# Engineering an Antibody Fv Against a TetR Family Regulator

The target is a TetR family transcriptional regulator from Streptosporangiaceae.

Target sequence: MVEDHDPLAWLGALLMTAYEVLGKLMGRLPVPISLPIPEGPDGPDAVEAITRARAALRDQPMDDITRSMIDRMCLEWLTVLDLGAMVRLAGAEEWRLEAMSYGINRCFALAEVVGPRLEE

Starting Fv, numbered sequentially along each chain: VH: EVQLQQSGPELVKPGASVKISCKTSGYTFTDYVIYWVKQSLGKSLEWIGGNYIEVDAITYKQFFKGKATLTVDKSSSTAYMELRSLTSEDSAVYYCARIDPLPPRTLVFWGQGTSVTVSS VL: DIVMTQSQKFMSTSVGDRVSVTCKSSQNVRLLLAWYQQKPGQSPKALIYSISNRLSGVPDHFTGSGSGTDFTLTISNVQSADLAEYFCQQGLSVPFTFGGGTKLEIK

Predicted complex (target, then binder):
């Protein structure tokens, strides 16, 4: 089976790449947060993991702007996940796929701003 | 239609500064990152940095910190890059560029380039 | 920084030939690999995104393949209009980095 032309599978892979990037950022916080890697249907729930990470994020000893950017990345990620679920339920409308890609781009953009700020 | 129109060629003396403009049209300026790229004669493309306009943040490649300054004028939808203390190593074509949300993370929209020549 | 390496700086070919331009990354870049074409005096033009997907308007004789750290742009049935320099780019992390380029020349 060739999935080179399946936009949902492709966007799903990019979304998981963004999850890995988020996890690396979380590990570099002043009080590191471990973001577990999803492993199949019995692995950790990414929504639950991000929800727990967001709660721990509130208590970080860091500036409000950088903390807010990481929180936005979490929310953008969760939103894209829900859009992907809606593609499965309601069909792969072009605007849904486009919206997923916008959200993925925002996740990466936020990481690009946050990353250097965590190295200071 | 998305367009990025750059200012014209510059011939300058060593030690001088130059400010390159990138006027955008066909989209909402503040919604996208403007990236800057250097291409020396016969060499590859080198990412300089990005102006993350929506969040008023800038990220530089380390080598270009202190060499390049990225700014924007939101009222005219124009991005700028100033290069300081010019040497012959700064002679290159400089591009502004923008990603497209679909495809993510690929520089689809490019300015026409601005040639900077530093001569004694 | 992720280093992108294109080991062939020049490739000579004839119209109708098949050529392969290779690119290696110093780390796994997932799917975030793009190919650009640059003709003399022009800005780069994106050809391929996410390893194998052609942008709109790109001829189907351009094919991208590979995974992880090893990538190939294949140009089947080379045309005179394909005379250009080709660059790979990783989009995983900033600084975005490009291969050194491969200049395709027609004999």
């Amino acid at each position: 089976m060739v999935e080179d032309h399946d936009p949902l599978a492709w966007l799903g892979a990019l979304l998981m790449t963004a999850y890995e990037v988020l996890g690396k950022l979380m590990g570099r916080l002043p009080v590191p947060i471990s973001l577990p890697i999803p492993e199949g249907p019995d692995g950790p729930d990414a929504v639950e993991a991000i929800t727990r990470a967001r709660a721990a994020l509130r208590d970080q000893p860091m500036d409000d702007i950088t903390r807010s950017m990481i929180d936005r990345m979490c929310l953008e990620w969760l939103t894209v996940l829900d859009l992907g679920a809606m593609v499965r339920l309601a069909g792969a409308e072009e605007w849904r796929l486009e919206a997923m890609s916008y959200g993925i781009n925002r996740c990466f953009a936020l990481a690009e701003v946050v990353g250097p700020r965590l190295e200071e | 239609e998305v367009q990025l129109q750059q200012s014209g060629p510059e011939l300058v003396k060593p030690g001088a500064s130059v400010k390159i403009s990138c006027k955008t049209s066909g989209y909402t300026f503040t919604d996208y990152v403007i990236y800057w790229v250097k291409q020396s004669l016969g060499k590859s493309l080198e990412w300089i940095g990005g102006n993350y306009i929506e969040v008023d943040a800038i990220t530089y490649k380390q080598f270009f910190k202190g060499k390049a300054t990225l700014t924007v004028d939101k009222s005219s939808s124009t991005a700028y890059m100033e290069l300081r203390s010019l040497t012959s190593e700064d002679s290159a074509v400089y591009y502004c560029a923008r990603i497209d949300p679909l495809p993510p993370r690929t520089l689809v929209f490019w300015g026409q380039g601005t040639s900077v020549t530093v001569s004694s | 920084d992720i280093v992108m390496t294109q080991s062939q700086k020049f490739m000579s070919t004839s119209v109708g030939d098949r050529v392969s331009v290779t690119c290696k990354s110093s780390q796994n870049v997932r799917l975030l690999l793009a190919w650009y074409q640059q003709k003399p005096g022009q800005s780069p033009k994106a050809l391929i995104y996410s390893i194998s997907n052609r942008l709109s308007g790109v001829p189907d004789h351009f094919t991208g393949s590979g995974s992880g750290t090893d990538f190939t742009l294949t140009i089947s049935n080379v045309q005179s209009a394909d005379l250009a320099e080709y660059f790979c780019q990783q989009g995983l992390s900033v600084p975005f980095t490009f291969g050194g380029g491969t200049k395709l020349e027609i004999k």

All structures here are computer models, and all effects on binding are predictions drawn from them, not measurements.

## 1. Heavy Y52L and light L32P

This mutant scores far below the starting design, the first reference. In the reference, heavy Y52 in CDR-H2 lies against target A109, E112 and V113 and hydrogen-bonds to E112, while light L32 in CDR-L1 covers target L14 and F108. The mutant cannot be placed reliably on the target, so neither swap can be blamed individually.

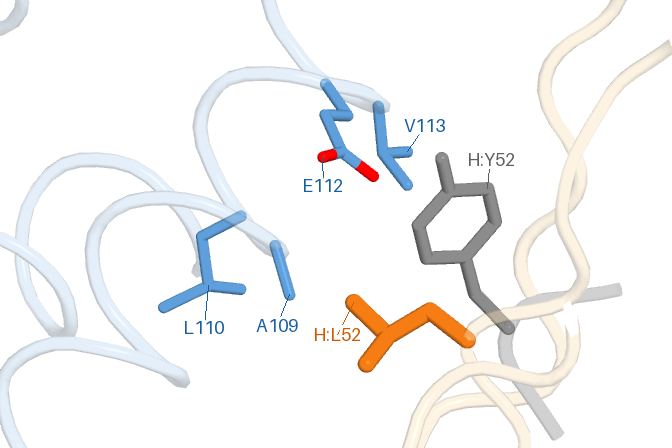
Heavy Y52L near target A109, L110, E112 and V113, with the old side chain gray, the new one orange and target residues blue. The close-ups each come from a single predicted structure, whose polar contacts are dashed; some don't hold up in repeat predictions, and the text doesn't count them.

## 2. Light N53D

Light N53D is predicted to be harmless. The asparagine in CDR-L2 only grazes target W10, and aspartate merely brushes W10 and H5. Both seem too peripheral for charge to matter.

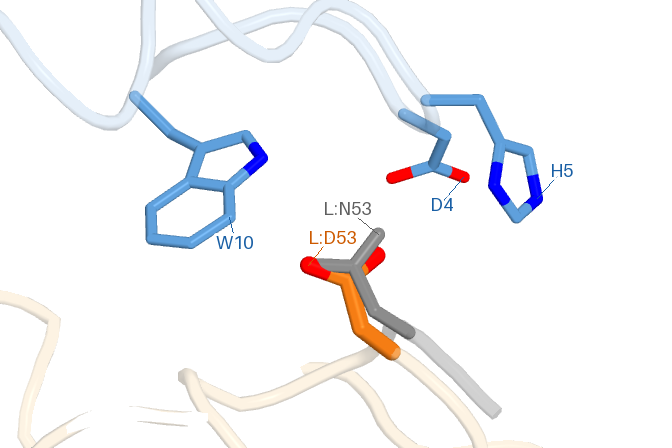
Light N53D with target D4, H5 and W10.

## 3. Heavy Y32L/Y35I

The pair brings a large predicted loss. These CDR-H1 tyrosines hydrogen-bond to the target, Y32 to Y102 and Y35 to E112, but neither aliphatic replacement holds a contact. Heavy T59 and P101 also lose hydrogen bonds, to the target's E112 backbone and N105 respectively, suggesting a wider disturbance.

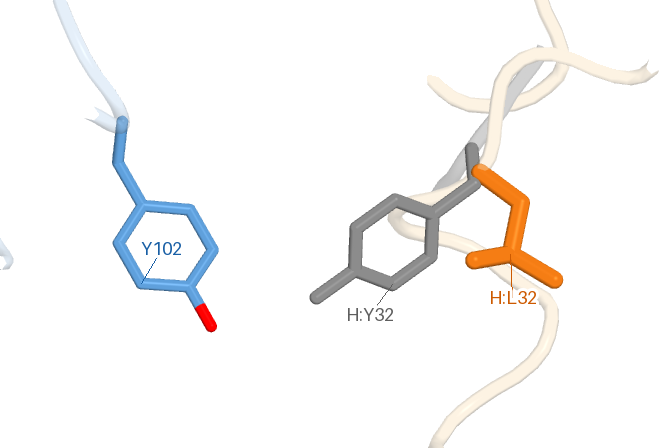
Heavy Y32L with target Y102.

## 4. Heavy Y32R and light L32F

This mutant is far inferior by the score. Arginine preserves both the hydrogen bond and the packing with target Y102. The light-chain phenylalanine keeps target L14 but exchanges F108 for T17, and heavy I99 leaves target N105. A poor fit of the bulkier ring is plausible, though the swaps are not tested separately.

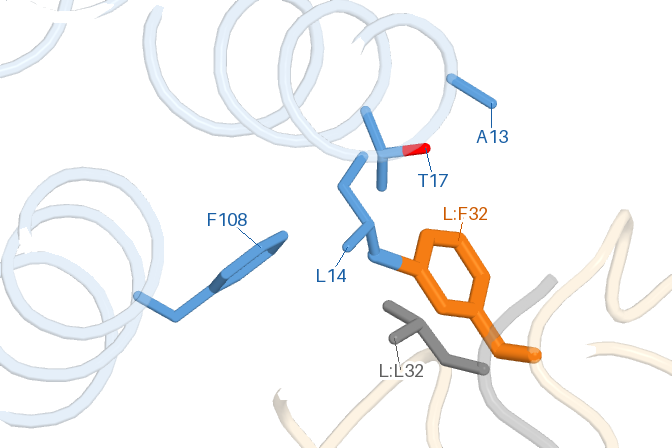
Light L32F among target A13, L14, T17 and F108.

## 5. Heavy Y52F and light Y49F

Removing these two hydroxyls is predicted to be harmful. Light framework position 49 rests against target W10 with either ring. Heavy F52 stays on target A109 and V113 and reaches L110, but loses E112 and its hydrogen bond, which is the likelier cause.

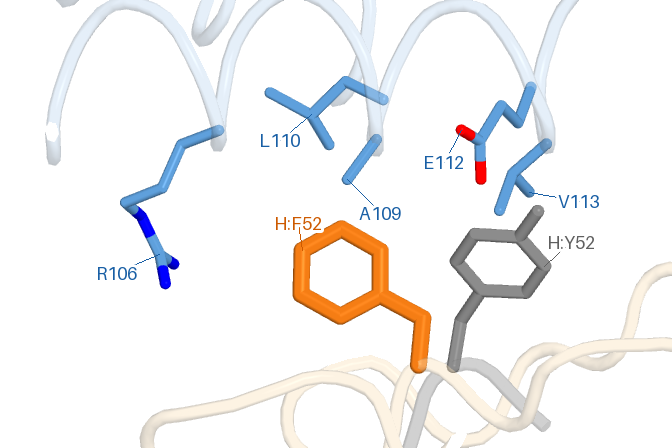
Heavy Y52F with target R106, A109, L110, E112 and V113.

## 6. Heavy Y32G/E54N

The mutant scores level with the reference. Glycine gives up target Y102, but heavy Y27 supplies a replacement hydrogen bond. In CDR-H2, position 54 trades a salt bridge with target R72 for packing against R106, and heavy V55 settles onto target A109 and L110. These additions may offset weaker contact between CDR-H3 and target N105 and W10.

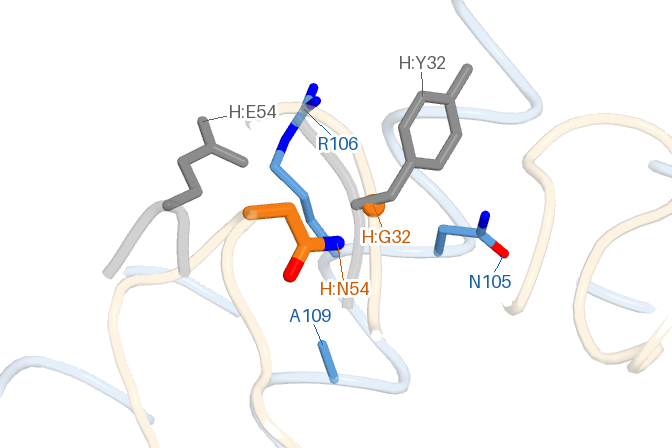
Heavy Y32G/E54N with target N105, R106 and A109, the old binder laid onto the new pose.

## 7. Heavy Y35M/P101L

The result is a predicted loss. In CDR-H3, leucine retains proline's backbone hydrogen bonds to target S101 and N105 and its contact with Y102. Methionine, however, lacks a hydroxyl to offer target E112 and hardly reaches it. Heavy Y32 also loses its hydrogen bond to target Y102, so either swap could contribute.

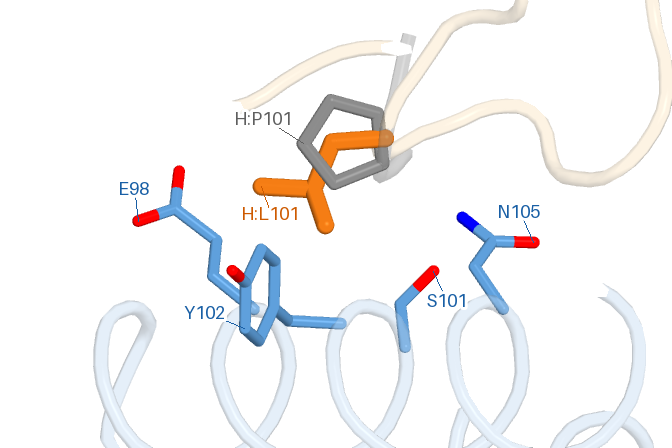
Heavy P101L with target E98, S101, Y102 and N105.

## 8. Heavy T59F/L102H

This combination scores below the reference. Phenylalanine replaces threonine's hydrogen bond to the target E112 backbone with packing against E112 and V113, while heavy Y52 loses its hold on E112. Histidine gains a hydrogen bond to target S101 but leaves W10. As in mutant 5, weaker polar bonding around E112 may be the cost.

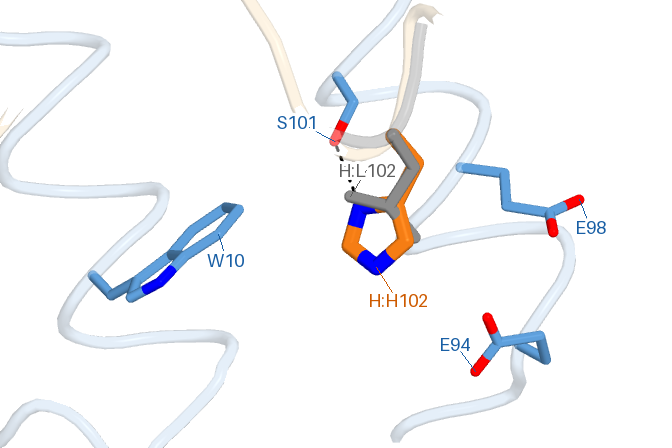
Heavy L102H with target W10, E94, E98 and S101.

## 9. Heavy V55D/P104I

The mutant is superior by the score and becomes the reference. Valine only skims target M69, R72 and V113, whereas the negatively charged aspartate forms salt bridges with target R72 and R106. In CDR-H3, isoleucine shifts from proline's contact with target W10 to the hydrophobic target residues L14 and I104. Both changes suit their surroundings, and the pair advances even though heavy Y35 loses its hydrogen bond to target E112.

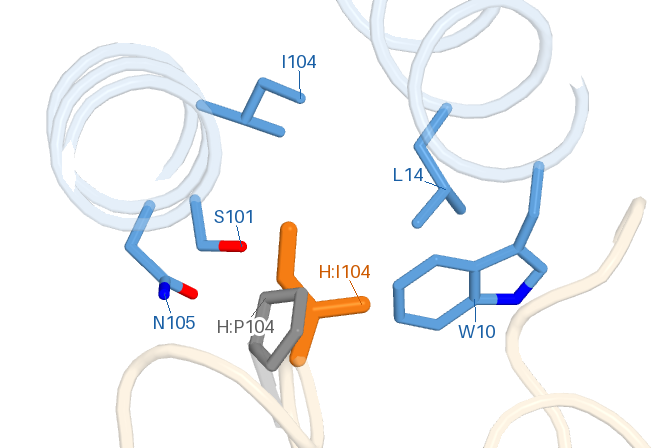
Heavy P104I among target W10, L14, S101, I104 and N105.

## 10. Heavy Y52G

A large predicted loss follows this single swap. Glycine abandons the packing against target A109, E112 and V113 and the hydrogen bond to E112. Nearby heavy E54 and D55 also lose contact with target R106, suggesting that the tyrosine both grips the target and positions its own loop.

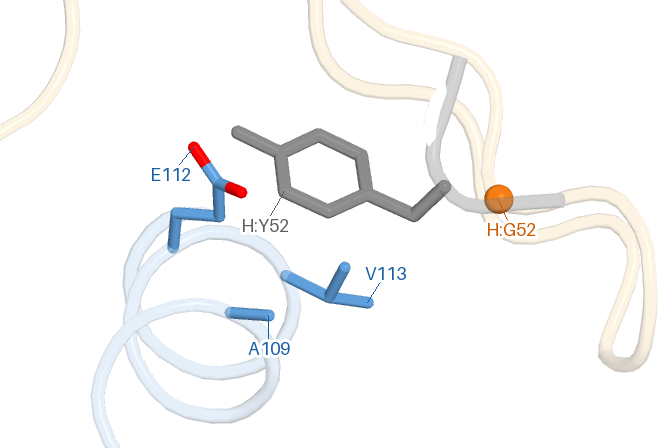
Heavy Y52G with target A109, E112 and V113.

## 11. Heavy L102N and light N53Y

Together these swaps are predicted to be helpful, and both enter the reference. Heavy position 102 makes only glancing contact before and after. Light Y53 lies against target H5 and W10, where asparagine had little contact, so its larger aromatic surface is a plausible contributor. Elsewhere, heavy Y35 regains its bond to target E112 and heavy T59 meets target P116. Target Y102 gains a hydrogen bond from heavy E54 but loses heavy Y32 and P101.

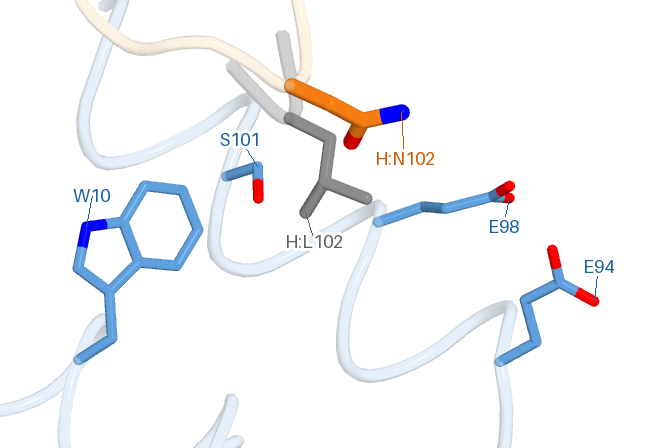
Heavy L102N with target W10, E94, E98 and S101.

## 12. Heavy D55L/N102G

The predicted effect is neutral, and the reference stands. Leucine exchanges aspartate's salt bridge with target R106 for hydrophobic contact with L110, while heavy E54 switches from target R106 to R72, perhaps compensating. Glycine at heavy 102 removes a side chain that was scarcely engaged.

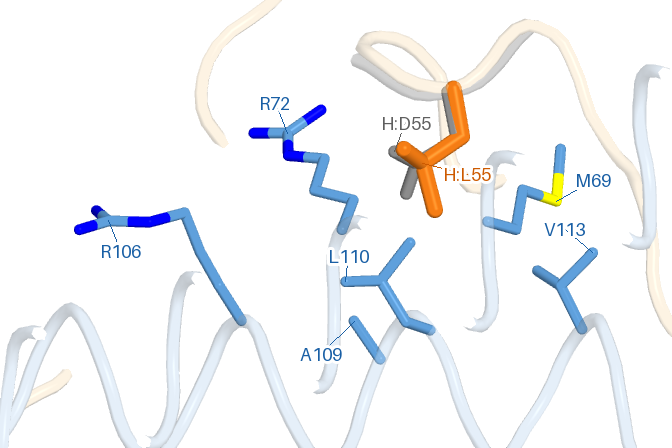
Heavy D55L with target M69, R72, R106, A109, L110 and V113.

## 13. Heavy D55V

Restoring valine is predicted to be harmless, but earns no place in the reference. It nestles against target M69, and both heavy 54 and 55 lose their salt bridges to target R106. Those bridges therefore appear dispensable here, and aspartate alone cannot safely be credited for mutant 9.

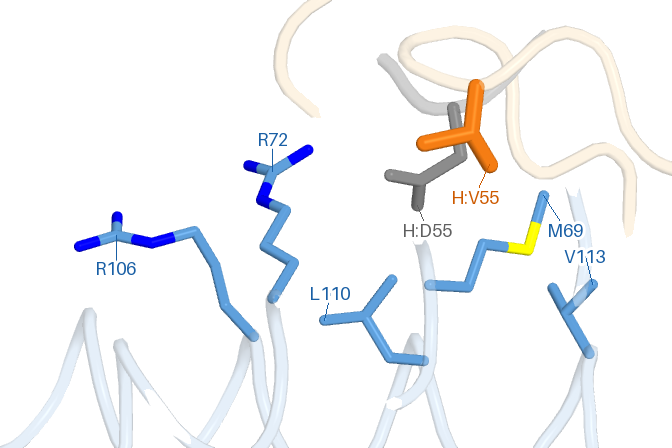
Heavy D55V with target M69, R72, R106, L110 and V113.

## 14. Heavy P103Y

This mutant scores above the reference and replaces it. Neither proline nor tyrosine holds a contact with the target, so direct interaction does not explain the gain. Heavy Y32 and P101 do return to target Y102, while heavy E54 loses its bond there. Removing proline's backbone constraint may let CDR-H3 sit more favorably.

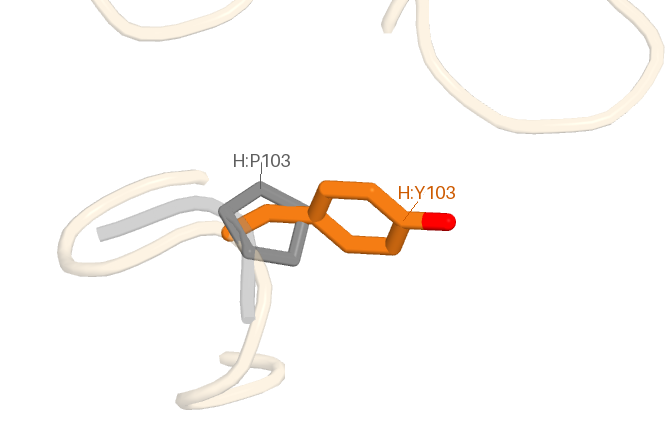
Heavy P103Y, with no target residue close enough to be drawn.

## 15. Light R30H

Light R30H scores about even with the reference and is not kept. Histidine maintains the CDR-L1 contact with target T17 but loses arginine's salt bridge to E20. That charge pair apparently adds little.

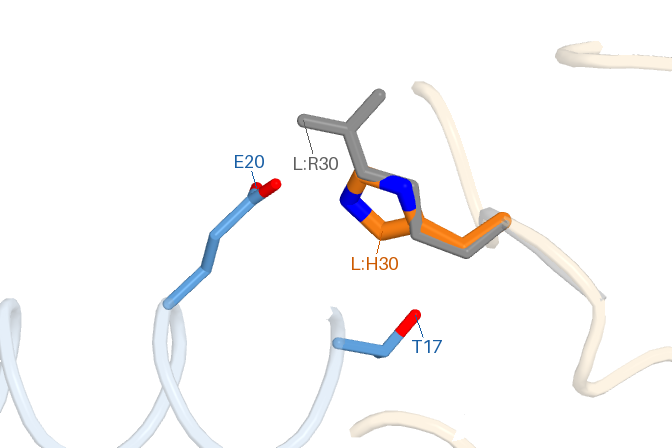
Light R30H with target T17 and E20.

## 16. Heavy Y32F and light S52I

There is no clear predicted gain or loss, so the reference is unchanged. Phenylalanine keeps the ring contact with target Y102 without the hydrogen bond, suggesting that this hydroxyl is optional. Light position 52 stays off the target as either serine or isoleucine.

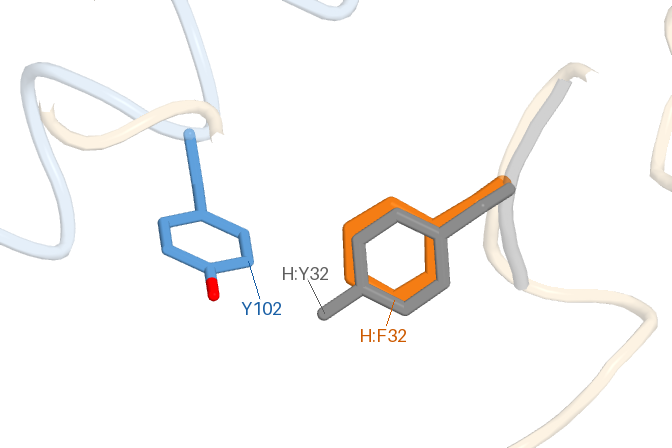
Heavy Y32F with target Y102.

## 17. Heavy I104P

The reversion is equivalent by the score, and isoleucine stays. Proline still touches target W10 and L14 but not S101. Heavy P101 gains a backbone hydrogen bond to target S101, while heavy R105 loses one to the target N105 backbone. Either hydrophobic residue seems adequate, leaving the source of mutant 9's gain unresolved.

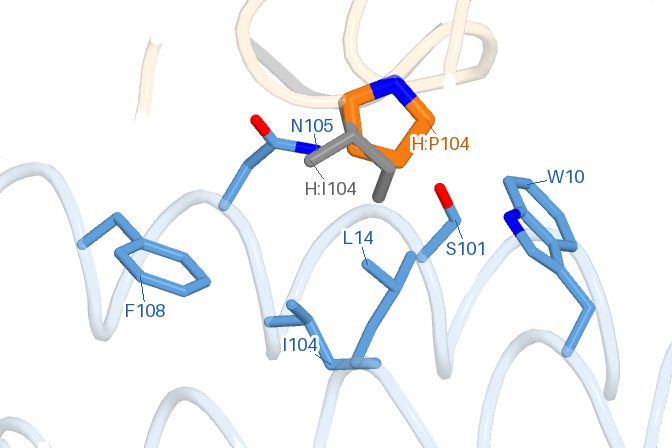
Heavy I104P with target W10, L14, S101, I104, N105 and F108.

## The resulting design

The best design is mutant 14, which carries heavy V55D/L102N/P103Y/P104I and light N53Y. It scores far above the start, and its interface is modelled with confidence.

Final sequence: VH: EVQLQQSGPELVKPGASVKISCKTSGYTFTDYVIYWVKQSLGKSLEWIGGNYIEDDAITYKQFFKGKATLTVDKSSSTAYMELRSLTSEDSAVYYCARIDPNYIRTLVFWGQGTSVTVSS VL: DIVMTQSQKFMSTSVGDRVSVTCKSSQNVRLLLAWYQQKPGQSPKALIYSISYRLSGVPDHFTGSGSGTDFTLTISNVQSADLAEYFCQQGLSVPFTFGGGTKLEIK

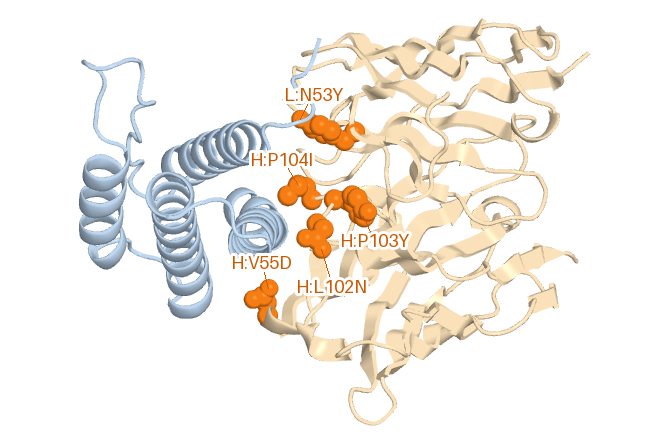
The final complex, with the target pale blue, the binder pale orange and side chains that differ from the start as orange spheres.

## What the predictions favor

The predictions most clearly favor tyrosine at heavy 52, with its ring against target A109 and V113 and its hydroxyl on E112. Heavy Y35, T59 and R105 complete the polar contacts around E112, with R105 providing a salt bridge and also touching target F108.

The target's W10, L14 and F108 suit nonpolar surfaces: aromatic rings at light 49 and 53, leucine at light 32, and isoleucine or proline at heavy 104. Target Y102 accepts either tyrosine or phenylalanine at heavy 32. Tyrosine is favored over proline at heavy 103, probably through an indirect effect on the loop.

Charge appears less critical at heavy 55 and light 30, and heavy 102 tolerates small side chains. The swap to avoid above all is removal of the heavy Y52 side chain. Replacing heavy Y35, heavy T59 or light L32 also looks risky, although those predicted losses all come from paired swaps.